The binding site on the very short patch repair endonuclease from Bradyrhizobium posed a mixed chemical problem: exposed aromatic and aliphatic side chains lay among charged ones, many of them arginines. A series of minibinder variants was compared on this surface, each against the best so far, here called the working design. All structures and effects were computed, not measured, with each variant judged at its predicted interface.

Target sequence: MAQVRSKNTTPEMAVRKAAHALGLRFRLHRKDLPGTPDLVFSSRRIALFVHGCFWHRHDCRRASMPASNVEYWTAKFDRNIRRDARAAVDLREVGWRCVRIWECEANDPRKLVRILRRKVVARSPKTR

Starting binder sequence: GFLEDDDDDEKEELLEKVKLFVMVEMLKLMTKNGFKNQAARLINLMGKKNYAEVFRYMREMMKIIKVNQSKGGKKEAQAMAKKLDQ

Computed backbone of the complex, before any changes:
Amino acid sequence: MAQVRSKNTTPEMAVRKAAHALGLRFRLHRKDLPGTPDLVFSSRRIALFVHGCFWHRHDCRRASMPASNVEYWTAKFDRNIRRDARAAVDLREVGWRCVRIWECEANDPRKLVRILRRKVVARSPKTR
Amino acid sequence: GFLEDDDDDEKEELLEKVKLFVMVEMLKLMTKNGFKNQAARLINLMGKKNYAEVFRYMREMMKIIKVNQSKGGKKEAQAMAKKLDQ
Repeated sequence: MAQVRSKNTTPEMAVRKAAHALGLRFRLHRKDLPGTPDLVFSSRRIALFVHGCFWHRHDCRRASMPASNVEYWTAKFDRNIRRDARAAVDLREVGWRCVRIWECEANDPRKLVRILRRKVVARSPKTR
Repeated sequence: GFLEDDDDDEKEELLEKVKLFVMVEMLKLMTKNGFKNQAARLINLMGKKNYAEVFRYMREMMKIIKVNQSKGGKKEAQAMAKKLDQ
């Protein structure tokens, strides 16, 4: 059974490690920004969010989602999408770009590095 | 180029957000109409990220829900849903 504590050794930590390996400087969990992004790349004005990946249900050891869980997961998806939409609008209004990384993407190191290069590294500051 | 360097990337991100919103609203509708097994299957299809399959399944389920909501249509709708999942 998955435990809540597994979140602390989690996709967020994988993103931190990959960003560090790419030479990116970042801050964590800035409360002064809308949505309290998981990682903040201040010089690039990029706010990064790591989202649970409900699409894949990384229980690859399970055949499929049980019908009894559908209402719980649907409500969770709905809350996450609405919160993220709100945060993205608020961040754009103050000049920040949002990047979302799915948990399943963060758990694949090669894929994670490709995503960070495309969405963060390639998006250098417009000045300078 | 244009004034914006990232227009194509921003369009793709917006389109993904719209797809996610539509998918979640569809899950709510299916659940409200008694199609939890089909909603679970739709979630599994979403995990494969084959959006053509996802939207095809949603279109078929919209037809089924319309029948389900018609007078006396619940049995026919359940039979249609079983057939879709074969």

## Step 1: D9→S, L20→F, L27→R

All three substitutions lay in the binder's first helix. D9 had formed salt bridges with target R118 and R123, L20 had rested against target W55, I81 and W102, and L27 against target T74 and F77. The predicted effect was strongly negative, and the starting design was retained. The variant could not be placed reliably, so no single substitution could be blamed.

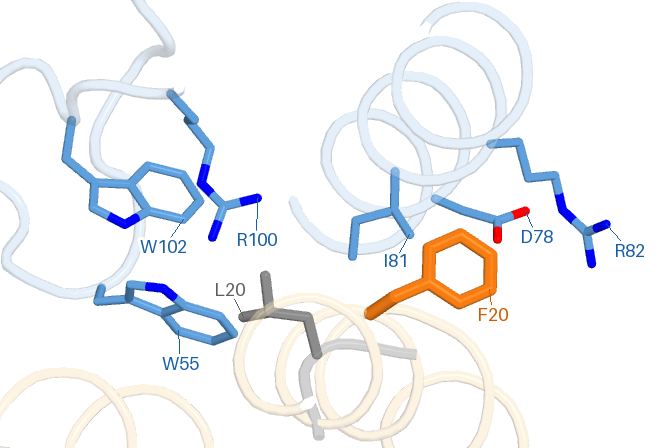
L20→F overlaid on the earlier pose, with the old side chain gray, the new one orange and target residues, including W55, I81 and W102, blue. The close-ups each come from a single predicted structure, whose polar contacts are dashed; the text follows the consensus of the predictions, so the two can differ.

## Step 2: D9→V

Made alone, D9→V removed the carboxylate paired with target R118 and R123. It was predicted to strengthen binding greatly and entered the working design. Valine lay against target R118, K119 and R123, while binder E10 and E13 gained salt bridges to target R123 and K119, respectively, and binder E16 lost its bridge to target R100. A compact nonpolar group probably suited the aliphatic stems of these basic residues, leaving their charged tips to neighboring acids.

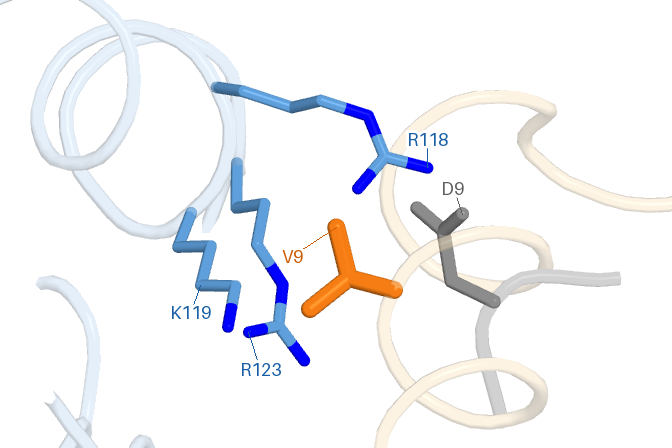
D9→V beside target R118, K119 and R123.

## Step 3: E10→K

This substitution reversed the charge of a first-helix residue that had touched target R97 and paired with target R123. The calculation strongly disfavored it. No dependable pose emerged, although repulsion from the arginines was a plausible cause.

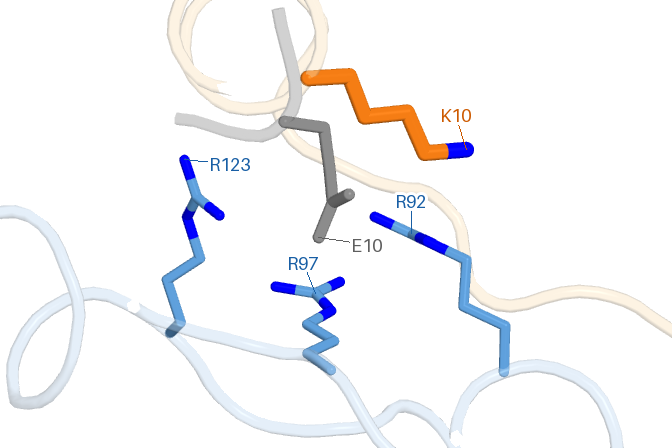
E10→K with target R92, R97 and R123.

## Step 4: L20→Y

Binder L20 now contacted target F54, I81 and W102. Replacing it with tyrosine was predicted to leave binding essentially unchanged, and leucine stayed. The ring met target W55, I81 and W102, apparently exchanging one hydrophobic fit for a comparable one.

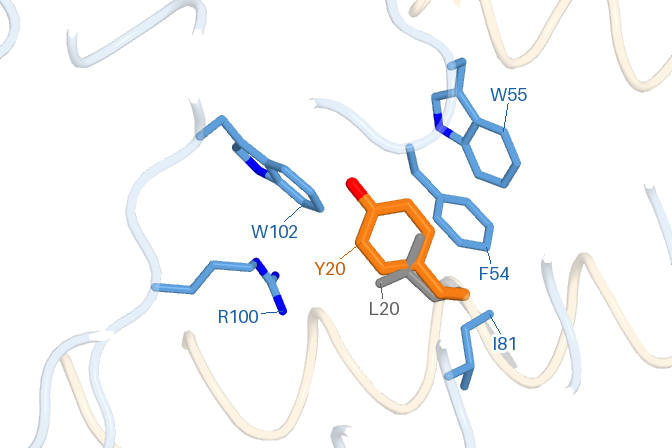
L20→Y among target F54, W55, I81, R100 and W102.

## Step 5: L20→E

The same leucine, against target F54, I81 and W102, was next replaced by an acid. The predicted effect was positive, and the substitution was carried forward. E20 kept contact with target I81 and formed a salt bridge with target R100, which probably outweighed the lost packing against aromatic rings.

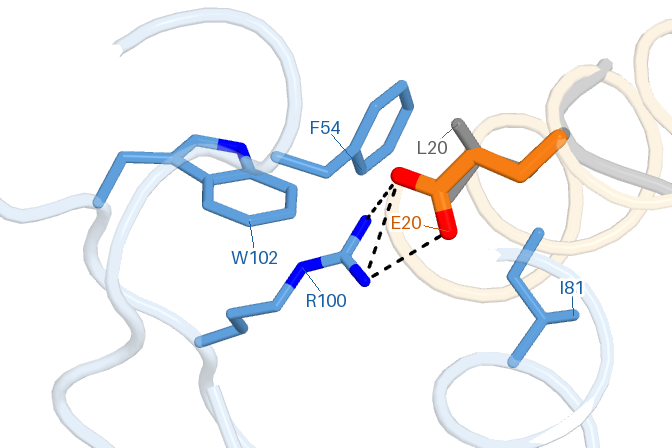
L20→E with target F54, I81, R100 and W102.

## Step 6: K49→G

K49, in a binder loop, had no persistent target contact in the working design. Its replacement by glycine was neutral in the calculation and was not adopted. Glycine likewise found no partner, suggesting that the side chain contributed little.

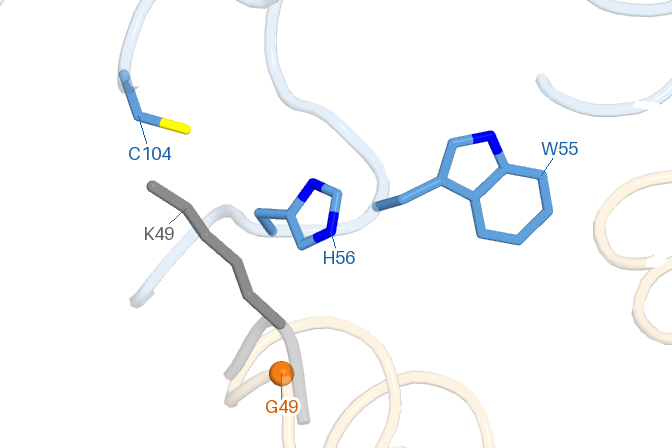
K49→G near target W55, H56 and C104.

## Step 7: V9→E

Glutamate replaced the valine lying against target R118, K119 and R123. This was predicted to weaken binding, so valine remained. E9 kept those contacts and paired with target R118, but binder D6 lost its bridges to target R97 and R123, and binder E13 switched from target K119 to R123. Another acid here may have competed with its neighbors, consistent with the earlier preference for valine over aspartate.

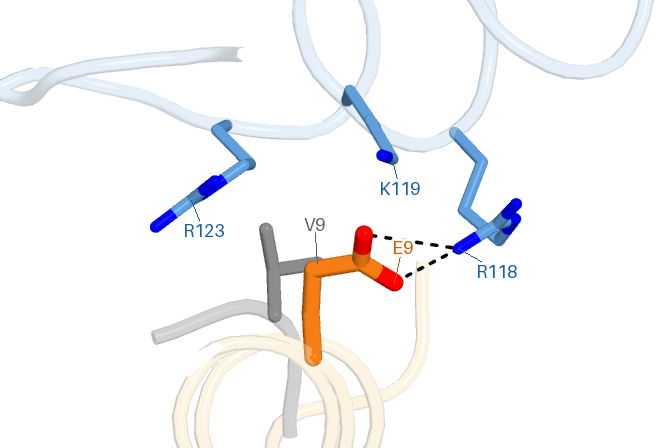
V9→E beside target R118, K119 and R123.

## Step 8: D8→N, E16→D, K49→R

In the first helix, D8 had only grazed target R118, as E16 had target R100, while loop residue K49 had no lasting partner. The combination made no appreciable predicted difference and was set aside. R49 hydrogen-bonded to target H56 but approached the like charge of target K111, possibly offsetting any gain. Binder N8 and D16 stayed peripheral.

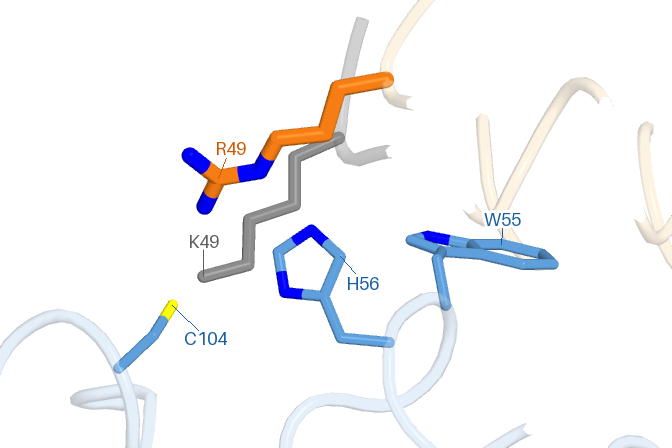
K49→R near target W55, H56 and C104.

## Step 9: E20→M

Binder E20 had touched target I81 and paired with target R100. Methionine in its place was predicted to diminish binding and was not kept. It contacted target F54, W55, I81 and W102 but could not form the salt bridge, again suggesting that charge pairing mattered more here than broader hydrophobic contact.

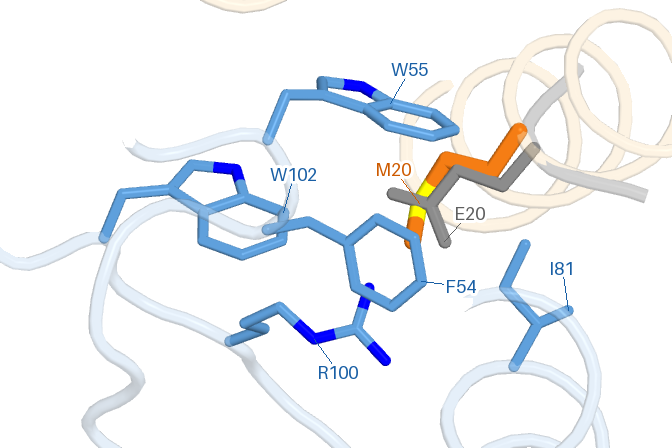
E20→M among target F54, W55, I81, R100 and W102.

## Step 10: F21→E, E25→S, I43→L

In the first helix, F21 had brushed target I81 and E25 had sat near the like charge of target D78. In the second, I43 had contacted target M65, V70 and F77. Together the substitutions were strongly disfavored by the calculation. L43 no longer reached target F77, S25 had no stable contact, and E21 remained marginal. Poorer hydrophobic packing may have contributed, but the three effects could not be separated.

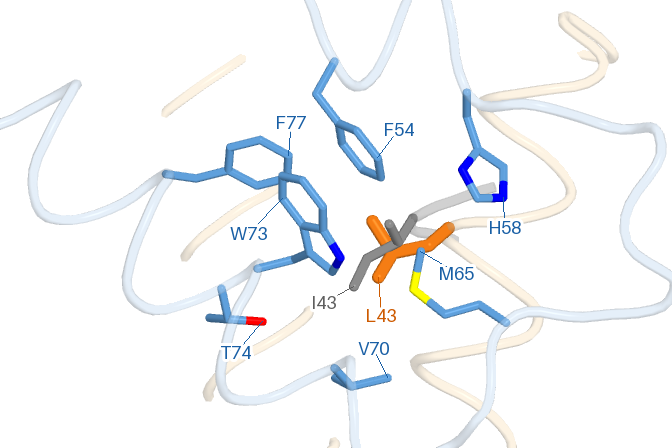
I43→L with surrounding target residues, including M65, V70 and F77.

## Step 11: V9→W

Tryptophan replaced the valine next to target R118, K119 and R123. The predicted effect was negative, and valine was retained. The indole touched target V99, K119 and R123 but not R118, and binder D6 lost its bridge to target R123. Size therefore seemed to matter here as well as nonpolar character.

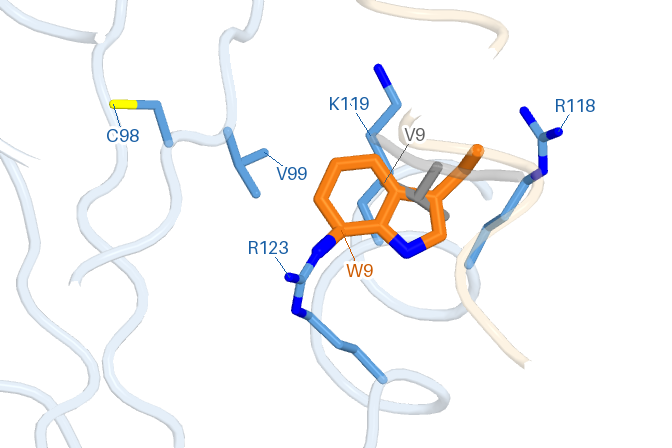
V9→W beside target V99, R118, K119 and R123.

## Step 12: K17→R, E25→I, A39→L

First-helix residues K17 and E25 had each faced a like charge, target R100 and D78 respectively, while A39 in the second helix had touched target V70. The set was predicted to weaken binding severely and was dropped. With no reliable pose, contacts could not explain the result.

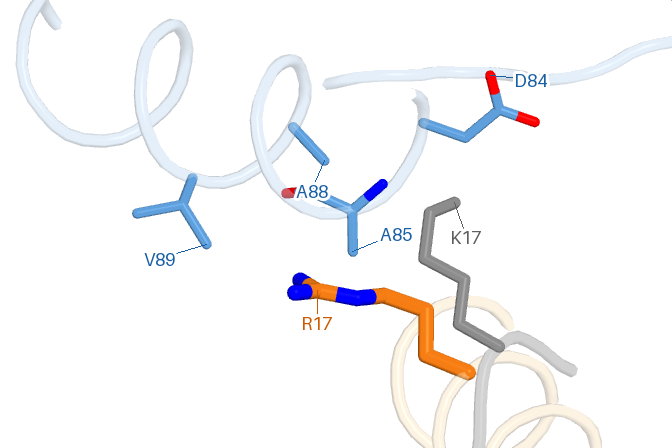
K17→R overlaid on the earlier pose, near target D84, A85, A88 and V89.

## Step 13: D6→L, K17→M, K49→G

Binder loop residue D6 had paired with target R97 and R123, K17 had lain near target R100, and K49 had remained unengaged. The combination was predicted to boost binding, and all three substitutions joined the working design. M17 settled against target D84, A85 and R100. Binder L6 and F2 met target R92, while binder D7 took over the bridges to target R97 and R123. Relieved repulsion and added packing were likely reasons, though neither M17 nor L6 was tested alone; K49→G by itself had been neutral.

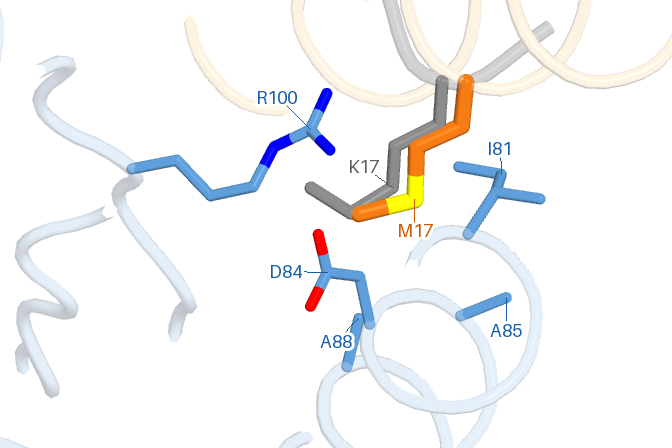
K17→M with target I81, D84, A85, A88 and R100.

## Step 14: N44→A

N44, in the second helix, had hydrogen-bonded to the backbone of target M65. The calculation was indifferent to alanine, and asparagine stayed. A44 lost that contact, while binder E20 gained a hydrogen bond to target W55, so the original bond was perhaps either minor or compensated.

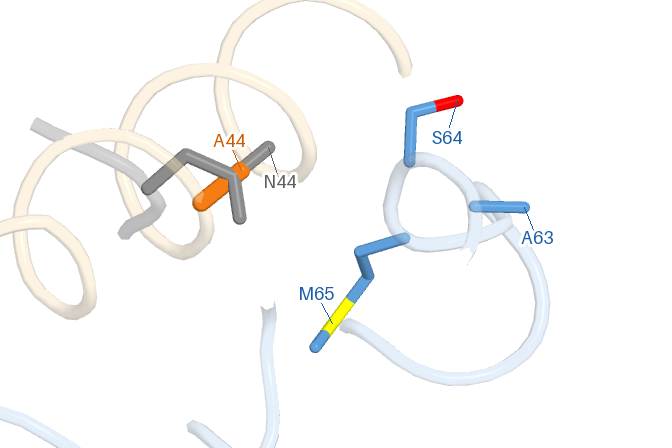
N44→A near target A63, S64 and M65.

## Step 15: E13→Q, K28→T, M46→A

In the first helix, E13 had paired with target R100 and K28 with target D78. In the second, M46 had rested on target W55. The predicted effect was large and negative, leaving the working design unchanged. None of the new residues held a steady contact, and the binder shifted on the target. The joint loss of salt bridges and packing was the probable cause, with individual shares unresolved.

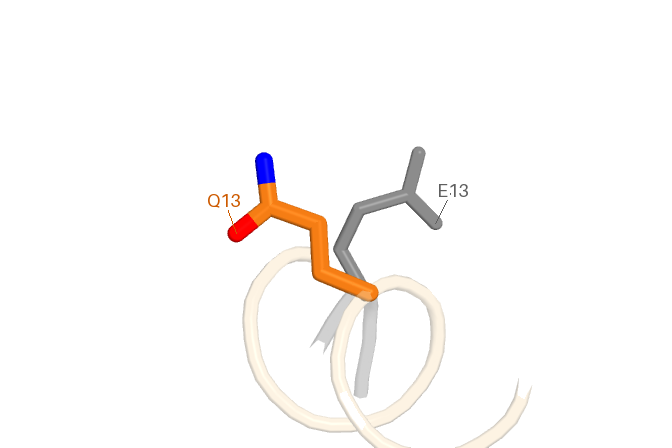
E13→Q with the earlier binder overlaid on the new pose and no target residue near enough to draw.

## Step 16: L6→M

Binder L6 had leaned on target R92 from the N-terminal loop. Methionine left predicted binding about the same and was not adopted. It kept this contact, and binder F2 added a backbone hydrogen bond to the same arginine, suggesting that either nonpolar side chain could serve.

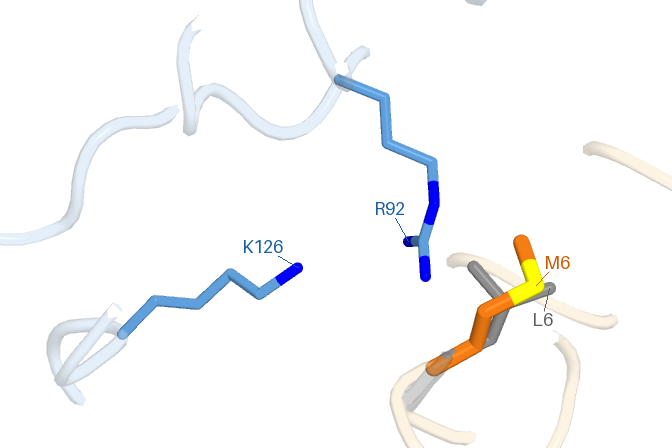
L6→M beside target R92 and K126.

## Final design and target preferences

The best design overall came from step 13 and carried D6→L, D9→V, K17→M, L20→E and K49→G. Its interface was modelled with confidence, and it was predicted to bind far better than the start.

Final binder sequence: GFLEDLDDVEKEELLEMVKEFVMVEMLKLMTKNGFKNQAARLINLMGKGNYAEVFRYMREMMKIIKVNQSKGGKKEAQAMAKKLDQ

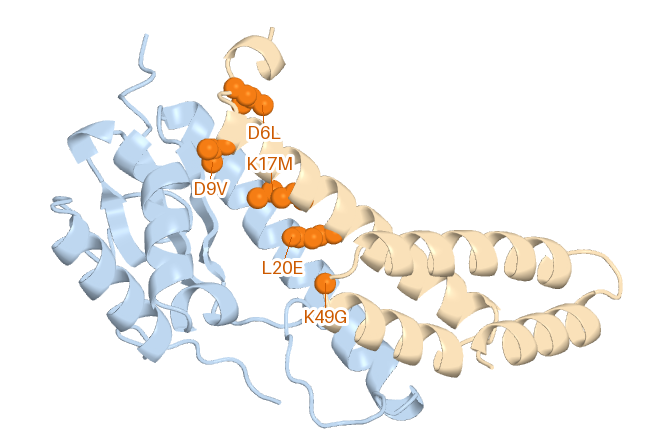
The final complex, with the target pale blue, the binder pale orange and side chains that differ from the start shown as orange spheres.

The predictions favored a first helix that combined acids with well-placed nonpolar groups. The clearest preferences were a compact hydrophobic residue at binder position 9, against target K119 and R123, and glutamate at position 20, within reach of target R100. Binder D7, E10, E12 and E13 complemented the surrounding basic surface. Nonpolar residues at binder positions 6 and 17 were also favored, though only as part of a combination.

Further along the modelled interface, binder M23, V24, L27, I43 and M46 covered the hydrophobic patch around target W55 and F77, and binder K28 paired with target D78. Grouped substitutions that disturbed this region were strongly disfavored, whereas binder positions 44 and 49 tolerated change. The predictions argued against lysine at binder position 10, an acid or a bulky ring at position 9, and giving up the salt bridge at position 20 for hydrophobic contact alone.